# Nanobody mutations at the bacteriohemerythrin interface

Target, bacteriohemerythrin from Comamonadaceae: MNTRLSQGHEAAENPLIWSDAFLLGYGPMDDTHREFVAVVSALIGSDDTRIAACFAEVEKHLRDHFSTEDRWMVETDFPPRDCHIDEHAAVLKSLEEVKERLVQGDFFTVRDFARELAKWFPGHADYLDSALSHWMSKLRTGGKPIVLRRKLSFDGSVIPETK

Starting nanobody: EVQLVESGGGLVQPGGSLRLSCAASGVTLRILLVGWFRQAPGKGREFVATHMNYRGRVRTNYADSVKGRFTISRDNAGNSVYLQMNSLRAEDTAVYYCLFLGPIVGGGPRMKFYWGQGTQVTVSS

Computed backbone of the complex, before any changes:
Amino acid sequence: MNTRLSQGHEAAENPLIWSDAFLLGYGPMDDTHREFVAVVSALIGSDDTRIAACFAEVEKHLRDHFSTEDRWMVETDFPPRDCHIDEHAAVLKSLEEVKERLVQGDFFTVRDFARELAKWFPGHADYLDSALSHWMSKLRTGGKPIVLRRKLSFDGSVIPETK
Amino acid sequence: EVQLVESGGGLVQPGGSLRLSCAASGVTLRILLVGWFRQAPGKGREFVATHMNYRGRVRTNYADSVKGRFTISRDNAGNSVYLQMNSLRAEDTAVYYCLFLGPIVGGGPRMKFYWGQGTQVTVSS
Repeated sequence: MNTRLSQGHEAAENPLIWSDAFLLGYGPMDDTHREFVAVVSALIGSDDTRIAACFAEVEKHLRDHFSTEDRWMVETDFPPRDCHIDEHAAVLKSLEEVKERLVQGDFFTVRDFARELAKWFPGHADYLDSALSHWMSKLRTGGKPIVLRRKLSFDGSVIPETK
Repeated sequence: EVQLVESGGGLVQPGGSLRLSCAASGVTLRILLVGWFRQAPGKGREFVATHMNYRGRVRTNYADSVKGRFTISRDNAGNSVYLQMNSLRAEDTAVYYCLFLGPIVGGGPRMKFYWGQGTQVTVSS
């Protein structure tokens, strides 16, 4: 029996692999989510010599990812934005705590954080990001690009076709 | 398939009250947010009120122009949302649309917004 299988908690604990099932239908978000999967998977699979560099890529990605989505939510007056932004902030708080542990050489905590991100992401994407994706897609497809909060709130592009 | 049906609109004098209702049909579970938007003649659609319950945290938000006069409420058992509108003013004249954030029927856990067809509120002496 392969001893890797006896330590297969990492593999069985859901290595994140991109599939079209992650596509939400808003291109900028889908591109960002492809990158999320890539950087988190790299951190999960990193050895001790690469873990700090892989963690830095995850940190850069999460800060860019969440700041972009938070900006979209505020600028478009996205109705459920408060809960969504709070969830992003909680992840960044955990990231900063884990960064301290990385400096101390606690690589277990860093990899555990990466596995927790991988577990967290599908639910976050399905419940919160899908709503944002749907919101942003309807605003964009309603004609004019939305660039200011006033224009976004009551532009005809916000009214979806009901079926 | 989810359909939203608004009711309760009509003509009312300034200072009067109306109660709007919106009921979902087609059965949705785990509706995260319910709300109301309005669109006055010649204007874009304006936020009015929302109620969201996410992970046990309840958040209610109102547009500044309606705070203290309008109250959103929700019927837990029936997937219905209400808007009690008191002290109505001429500027409240609009088509009022209800809004759901809930799962896609047959699409797993993914969420989307559902809009109603609208109900007319006219405040005129």

The target site combined a loop (Phe78 to Pro80), helical stretches spanning Asp82 to Glu87 and Asp126 to Trp135, and an edge at Ala21 to Leu24. Numbering is sequential along each chain, not by an antibody scheme.

All structures and binding effects here were inferred by computation, not observed. Each candidate was made from the incumbent, the best nanobody so far, and compared with it.

## L33T and Y54V

Nanobody Leu33 rested on target Pro79 and Pro80, while Tyr54 touched target Cys83 and Leu128 and hydrogen-bonded to Glu87. In silico, the pair sharply lowered affinity. No reliable pose emerged, perhaps because both smaller side chains left gaps.

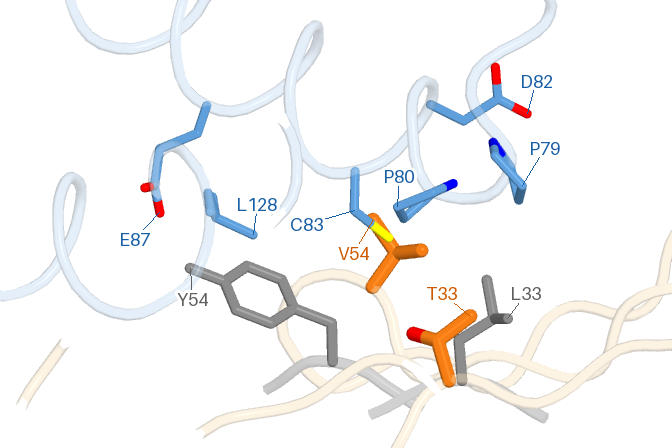
L33T and Y54V near target Pro79, Pro80 and Glu87, with old side chains gray, new ones orange and target residues blue. Here and below, any dashes link polar atoms that lie close in one sampled model; the text counts only contacts that most of the models share.

## L33A, Y54Q and R57Y

Leu33 and Tyr54 held those same contacts, while Arg57 had no steady partner. Predicted recognition was far poorer than the incumbent's. The complex could not be placed confidently, and lost nonpolar surface was again a plausible cause.

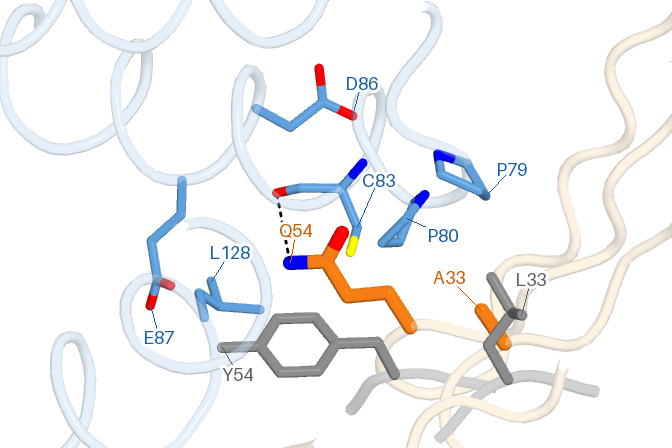
L33A and Y54Q near target Pro79, Pro80 and Glu87.

## R30K and L99R

Arg30 made no lasting contact, and Leu99 grazed target Pro79. Given these mutations, expected binding was greatly diminished. No dependable pose remained; a charge at 99 may have disturbed nonpolar packing.

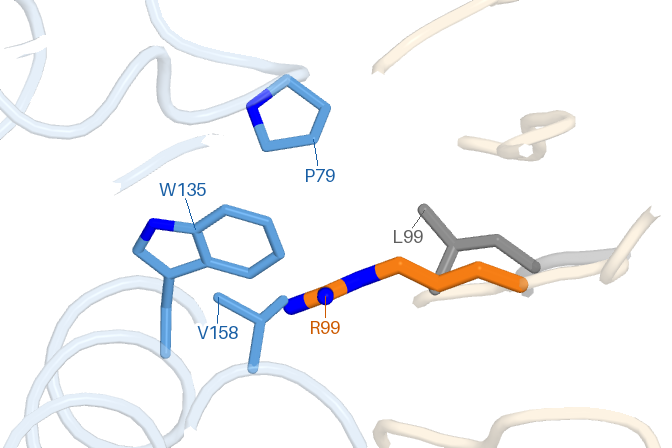
L99R near target Pro79 and Trp135.

## R57K and L101E

Arg57 lacked a steady partner, whereas Leu101 lay against target Pro80 and Ala131. Computed affinity fell steeply. The pose became uncertain, possibly because a carboxylate is costly to bury against nonpolar residues.

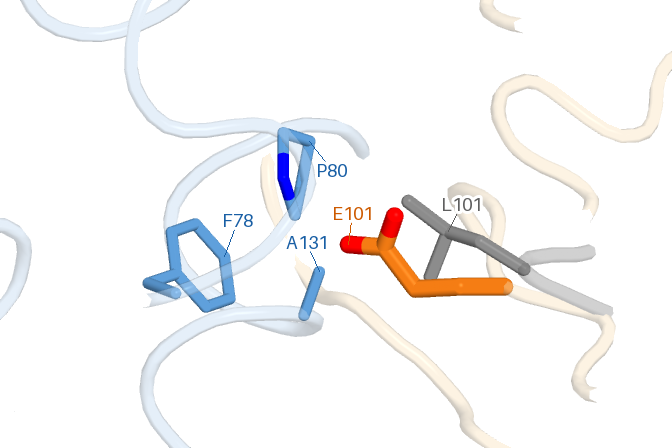
L101E near target Phe78, Pro80 and Ala131.

## R57V, R110P and F113E

Besides the unengaged Arg57, this candidate replaced Arg110, salt-bridged to target Asp126, and Phe113, nestled among target Phe78, Pro79, Pro80, Ala131 and Trp135. Modelled recognition was much poorer. No convincing pose formed, plausibly because two anchors disappeared together.

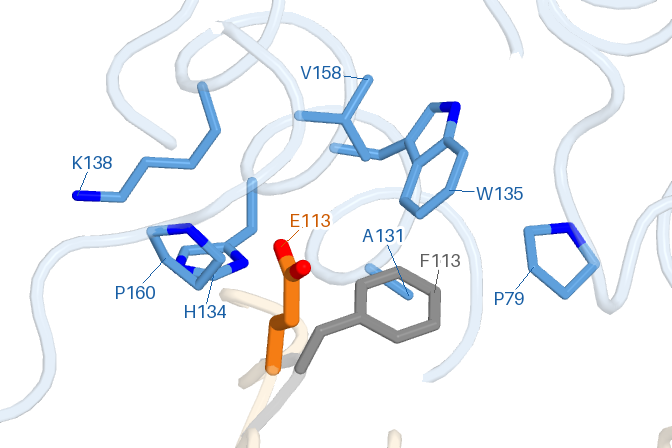
F113E near target Pro79, Ala131 and Trp135.

## L33I, R57H and L101F

Both leucines touched target Pro80, while Arg57 had no stable contact. The model expected severely diminished binding. It found no trustworthy pose, suggesting that shape mattered as well as hydrophobicity.

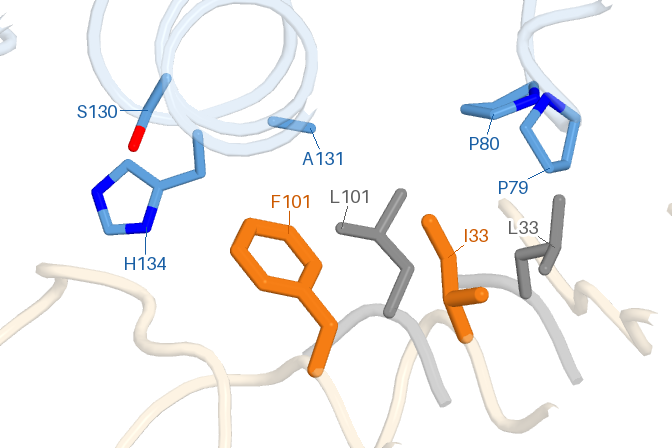
L33I and L101F near target Pro79, Pro80 and Ala131.

## P109T and R110K

Pro109 lay on target Asp126 and Tyr127. Arg110 paired with Asp126 and hydrogen-bonded to the target backbone at Ala21 and Leu23. In silico, the mutations raised affinity, and both were carried forward.

Thr109 hydrogen-bonded to Asp126 and still touched Tyr127. Lys110 kept the Ala21 bond but lost the Leu23 bond and salt bridge. Threonine's hydroxyl, a donor that proline lacks, may have outweighed those losses, although neither mutation was tested alone.

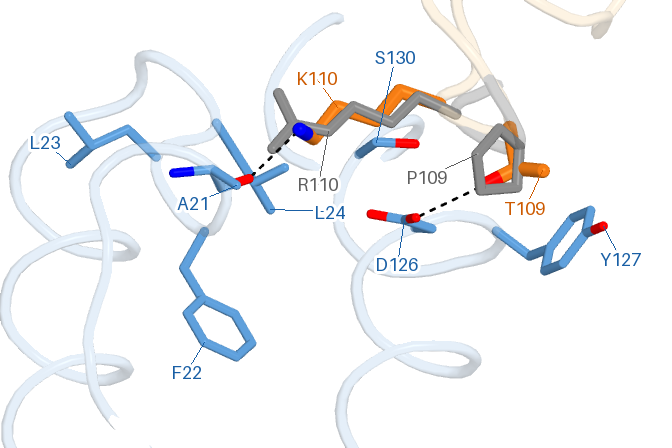
P109T and R110K near target Ala21, Asp126 and Tyr127.

## R59H and M111F

Arg59 formed salt bridges with target Asp82 and Asp86, and Met111 touched target Tyr127 and Ala131. Predicted recognition fell far below the incumbent's, without a credible pose. Shorter, mostly neutral histidine probably could not replace the bridges, and phenylalanine may have crowded the helix.

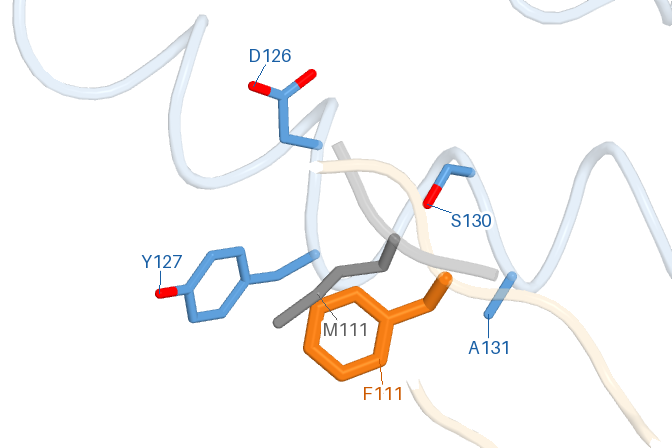
M111F near target Tyr127 and Ala131.

## L101Q and F113I

Leu101 and Phe113 shared target Pro80 and Ala131. With both replaced, expected binding was drastically diminished. The pose was unresolved; adding an amide and removing a ring likely suited this nonpolar patch poorly.

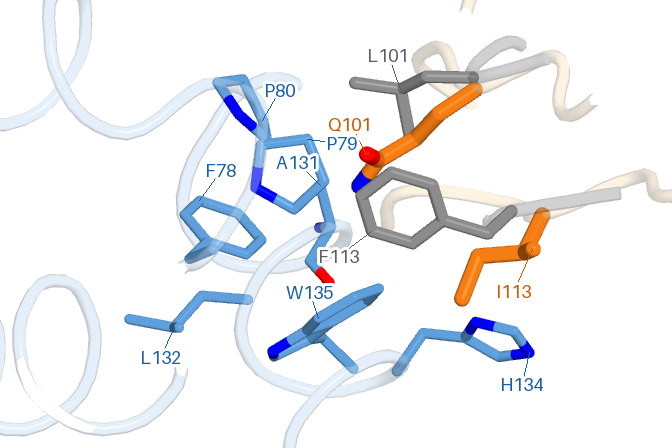
L101Q and F113I near target Pro80, Ala131 and Trp135.

## K110R and M111A

Lys110 hydrogen-bonded to target Ala21, while Met111 covered target Tyr127 and Ala131. In silico, affinity dropped. In a shifted pose, Arg110 regained its Leu23 bond and Asp126 bridge, while Ala111 gained a backbone bond to Asp126 but lost Ala131. The shortened side chain may have cost more than these bonds returned.

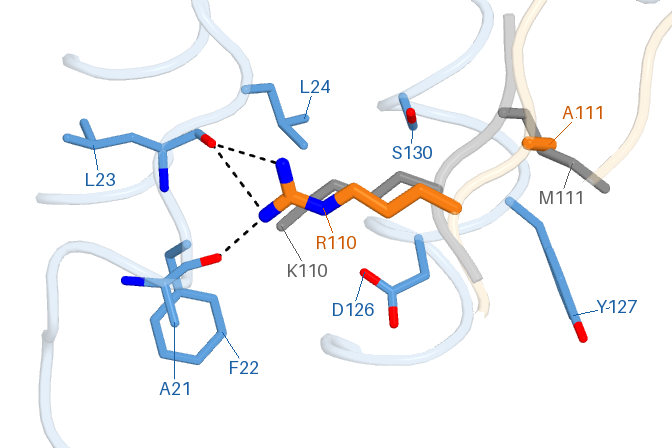
K110R and M111A near target Leu23, Asp126 and Tyr127.

## M52I and M111Q

Met52 touched target Pro80 and Cys83, and Met111 lay on target Tyr127 and Ala131. Predicted recognition improved, making this candidate the incumbent.

Both replacements kept those partners. Nanobody Lys110 gained a salt bridge to target Asp126, while Leu101 lost target Pro80. Glutamine may have preserved methionine's reach while better tolerating water, but the contacts did not reveal which mutation helped.

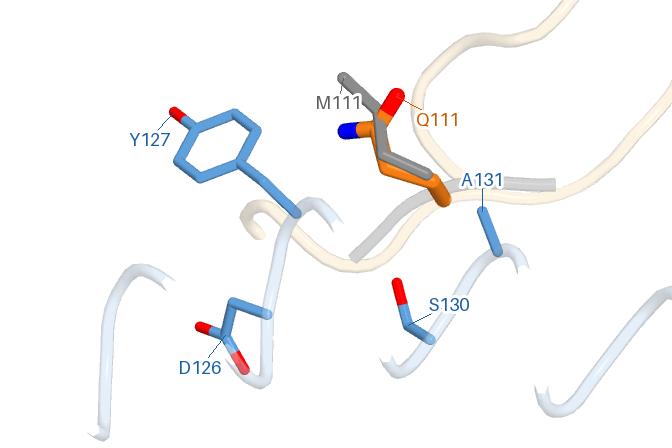
M111Q near target Tyr127, Ser130 and Ala131.

## L33M, P103A and G108S

Leu33 sat on target Pro79 and Pro80; Pro103 and Gly108 had no steady partners. Given these mutations, the model expected improved binding, and all three were kept.

Met33 retained both prolines, while Ala103 and Ser108 stayed unengaged. Nanobody Leu101 recovered target Pro80, and Thr109 lost target Tyr127. Flexible methionine may have fitted better, though changes in CDR3 shape could also have contributed.

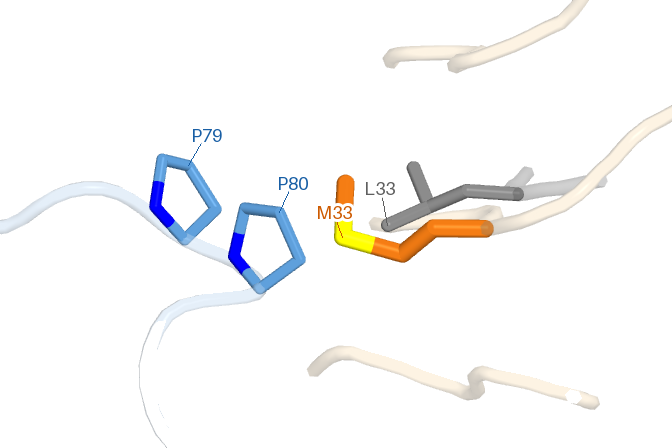
L33M near target Pro79 and Pro80.

## Y54V and F113Y

Tyr54 hydrogen-bonded to target Glu87 and touched Leu128, while Phe113 occupied the nonpolar patch. Computed affinity dropped sharply, leaving no reliable pose. Valine could not supply the Glu87 bond, and the added hydroxyl at 113 may have been hard to bury.

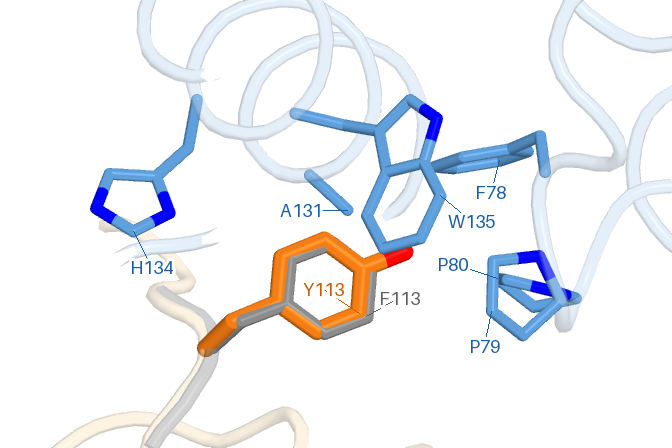
F113Y near target Phe78, Ala131 and Trp135.

## L101V and F113W

Leu101 and Phe113 both met target Pro80 and Ala131. Modelled recognition was far poorer than the incumbent's. Val101 only grazed Ala131, while Trp113 kept the patch and hydrogen-bonded to the Ala131 backbone. The pose shifted, bringing nanobody Leu32 and Tyr54 onto target Tyr127. Redistributed bulk may have forced a less favorable fit despite the new contacts.

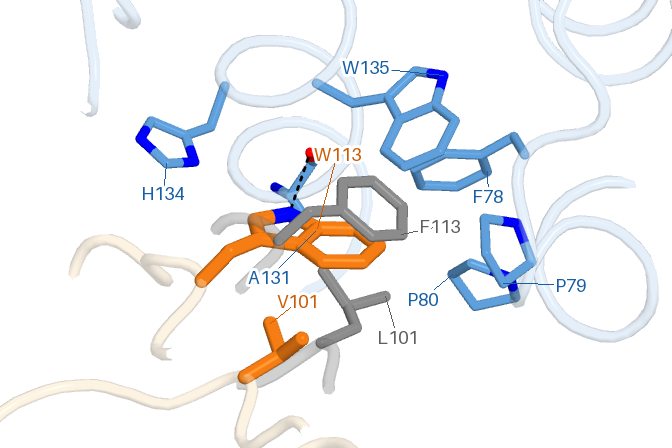
L101V and F113W near target Pro80, Ala131 and Trp135.

## I52M, K110R and Q111A

Ile52 touched target Cys83, Lys110 paired with target Asp126, and Gln111 covered target Tyr127 and Ala131. Expected binding was greatly diminished.

Met52 regained target Pro80, but Arg110 made no salt bridge and Ala111 lost Ala131. The pose moved, costing nanobody Tyr54 its Glu87 bond and Phe113 its Pro79 contact. Both candidates combining Arg110 with Ala111 shifted, suggesting that a longer residue at 111 steadied the loop.

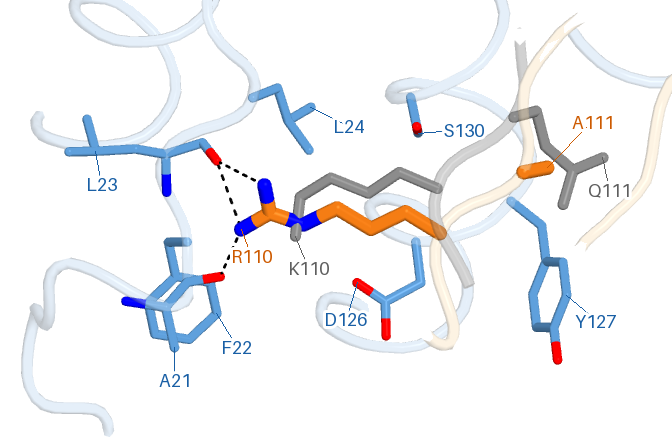
K110R and Q111A near target Ala21, Asp126 and Tyr127.

## K110G and Y114F

Lys110 engaged target Ala21, Leu24, Asp126 and Ser130; Tyr114 had no consistent contact. In silico, the pair lowered affinity. Gly110 only brushed Asp126 and Ser130, the pose shifted, and nanobody Thr109 lost its Asp126 bond. Losing lysine's reach and charge was the likeliest cause.

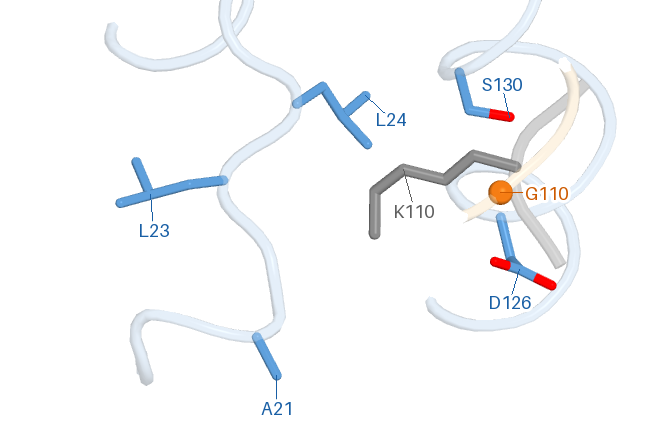
K110G near target Ala21, Asp126 and Ser130.

## M33I, I52F and K110G

Met33 covered the target prolines, Ile52 touched target Cys83, and Lys110 bridged to target Asp126. Predicted recognition was far poorer, with no dependable pose. Branching at 33 or bulk at 52 may have compounded the loss of lysine.

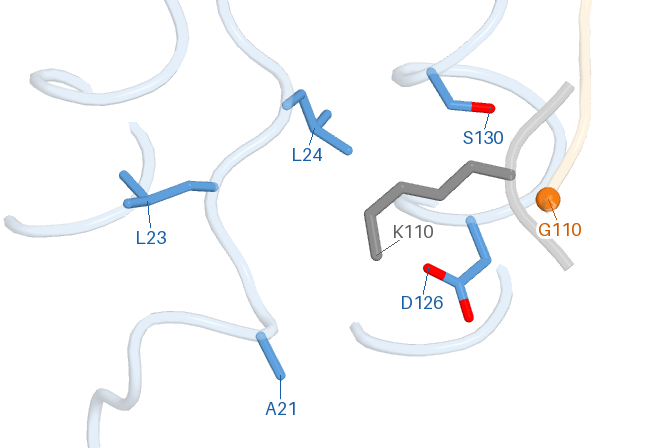
K110G near target Leu24 and Asp126.

## I52T and F113M

Ile52 rested on target Cys83, and Phe113 lay between the target's proline loop and Trp135. The model expected much weaker binding. No pose was convincing, perhaps because threonine offered less nonpolar surface and methionine lacked a flat ring.

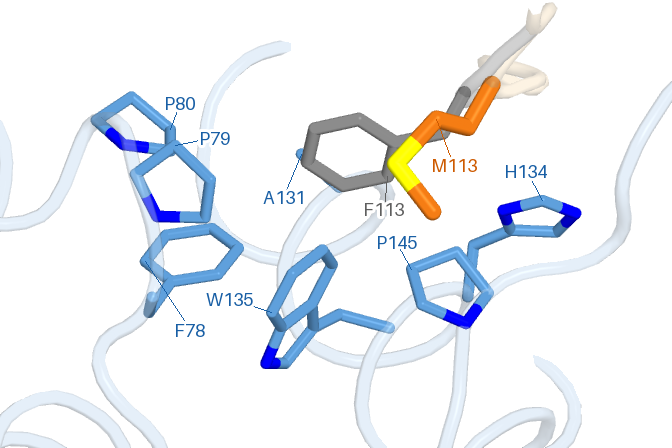
F113M near target Phe78, Pro79 and Trp135.

## The resulting design and what the target favored

The best design carried L33M, M52I, P103A, G108S, P109T, R110K and M111Q. Its predicted binding was far better than the starting nanobody's, with moderate confidence in the modelled interface.

Final nanobody: EVQLVESGGGLVQPGGSLRLSCAASGVTLRILMVGWFRQAPGKGREFVATHINYRGRVRTNYADSVKGRFTISRDNAGNSVYLQMNSLRAEDTAVYYCLFLGAIVGGSTKQKFYWGQGTQVTVSS

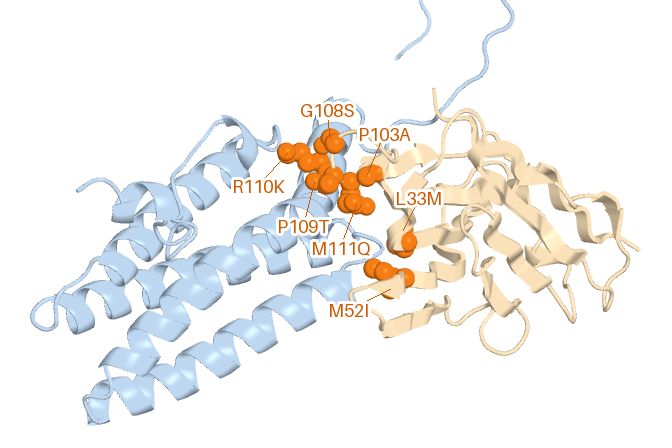
The final complex, with the target pale blue, the nanobody pale orange and mutated side chains as orange spheres.

The predictions favored a closely fitted nonpolar core, with nanobody Met33, Leu101 and Phe113 around target Pro79, Pro80 and Ala131, and Ile52 on Cys83. Around it, they favored donors and positive charges facing the target's acids: Tyr54 and Arg55 at Glu87, Arg59 at Asp86, and Thr109 and Lys110 at Asp126. Position 111 appeared to need a long, flexible side chain such as glutamine.

They argued against replacing Tyr54, Leu101 or Phe113, and against small or beta-branched residues at 33, glycine at 110, and alanine or phenylalanine at 111. Because every candidate combined mutations, these preferences at single positions remained inferences.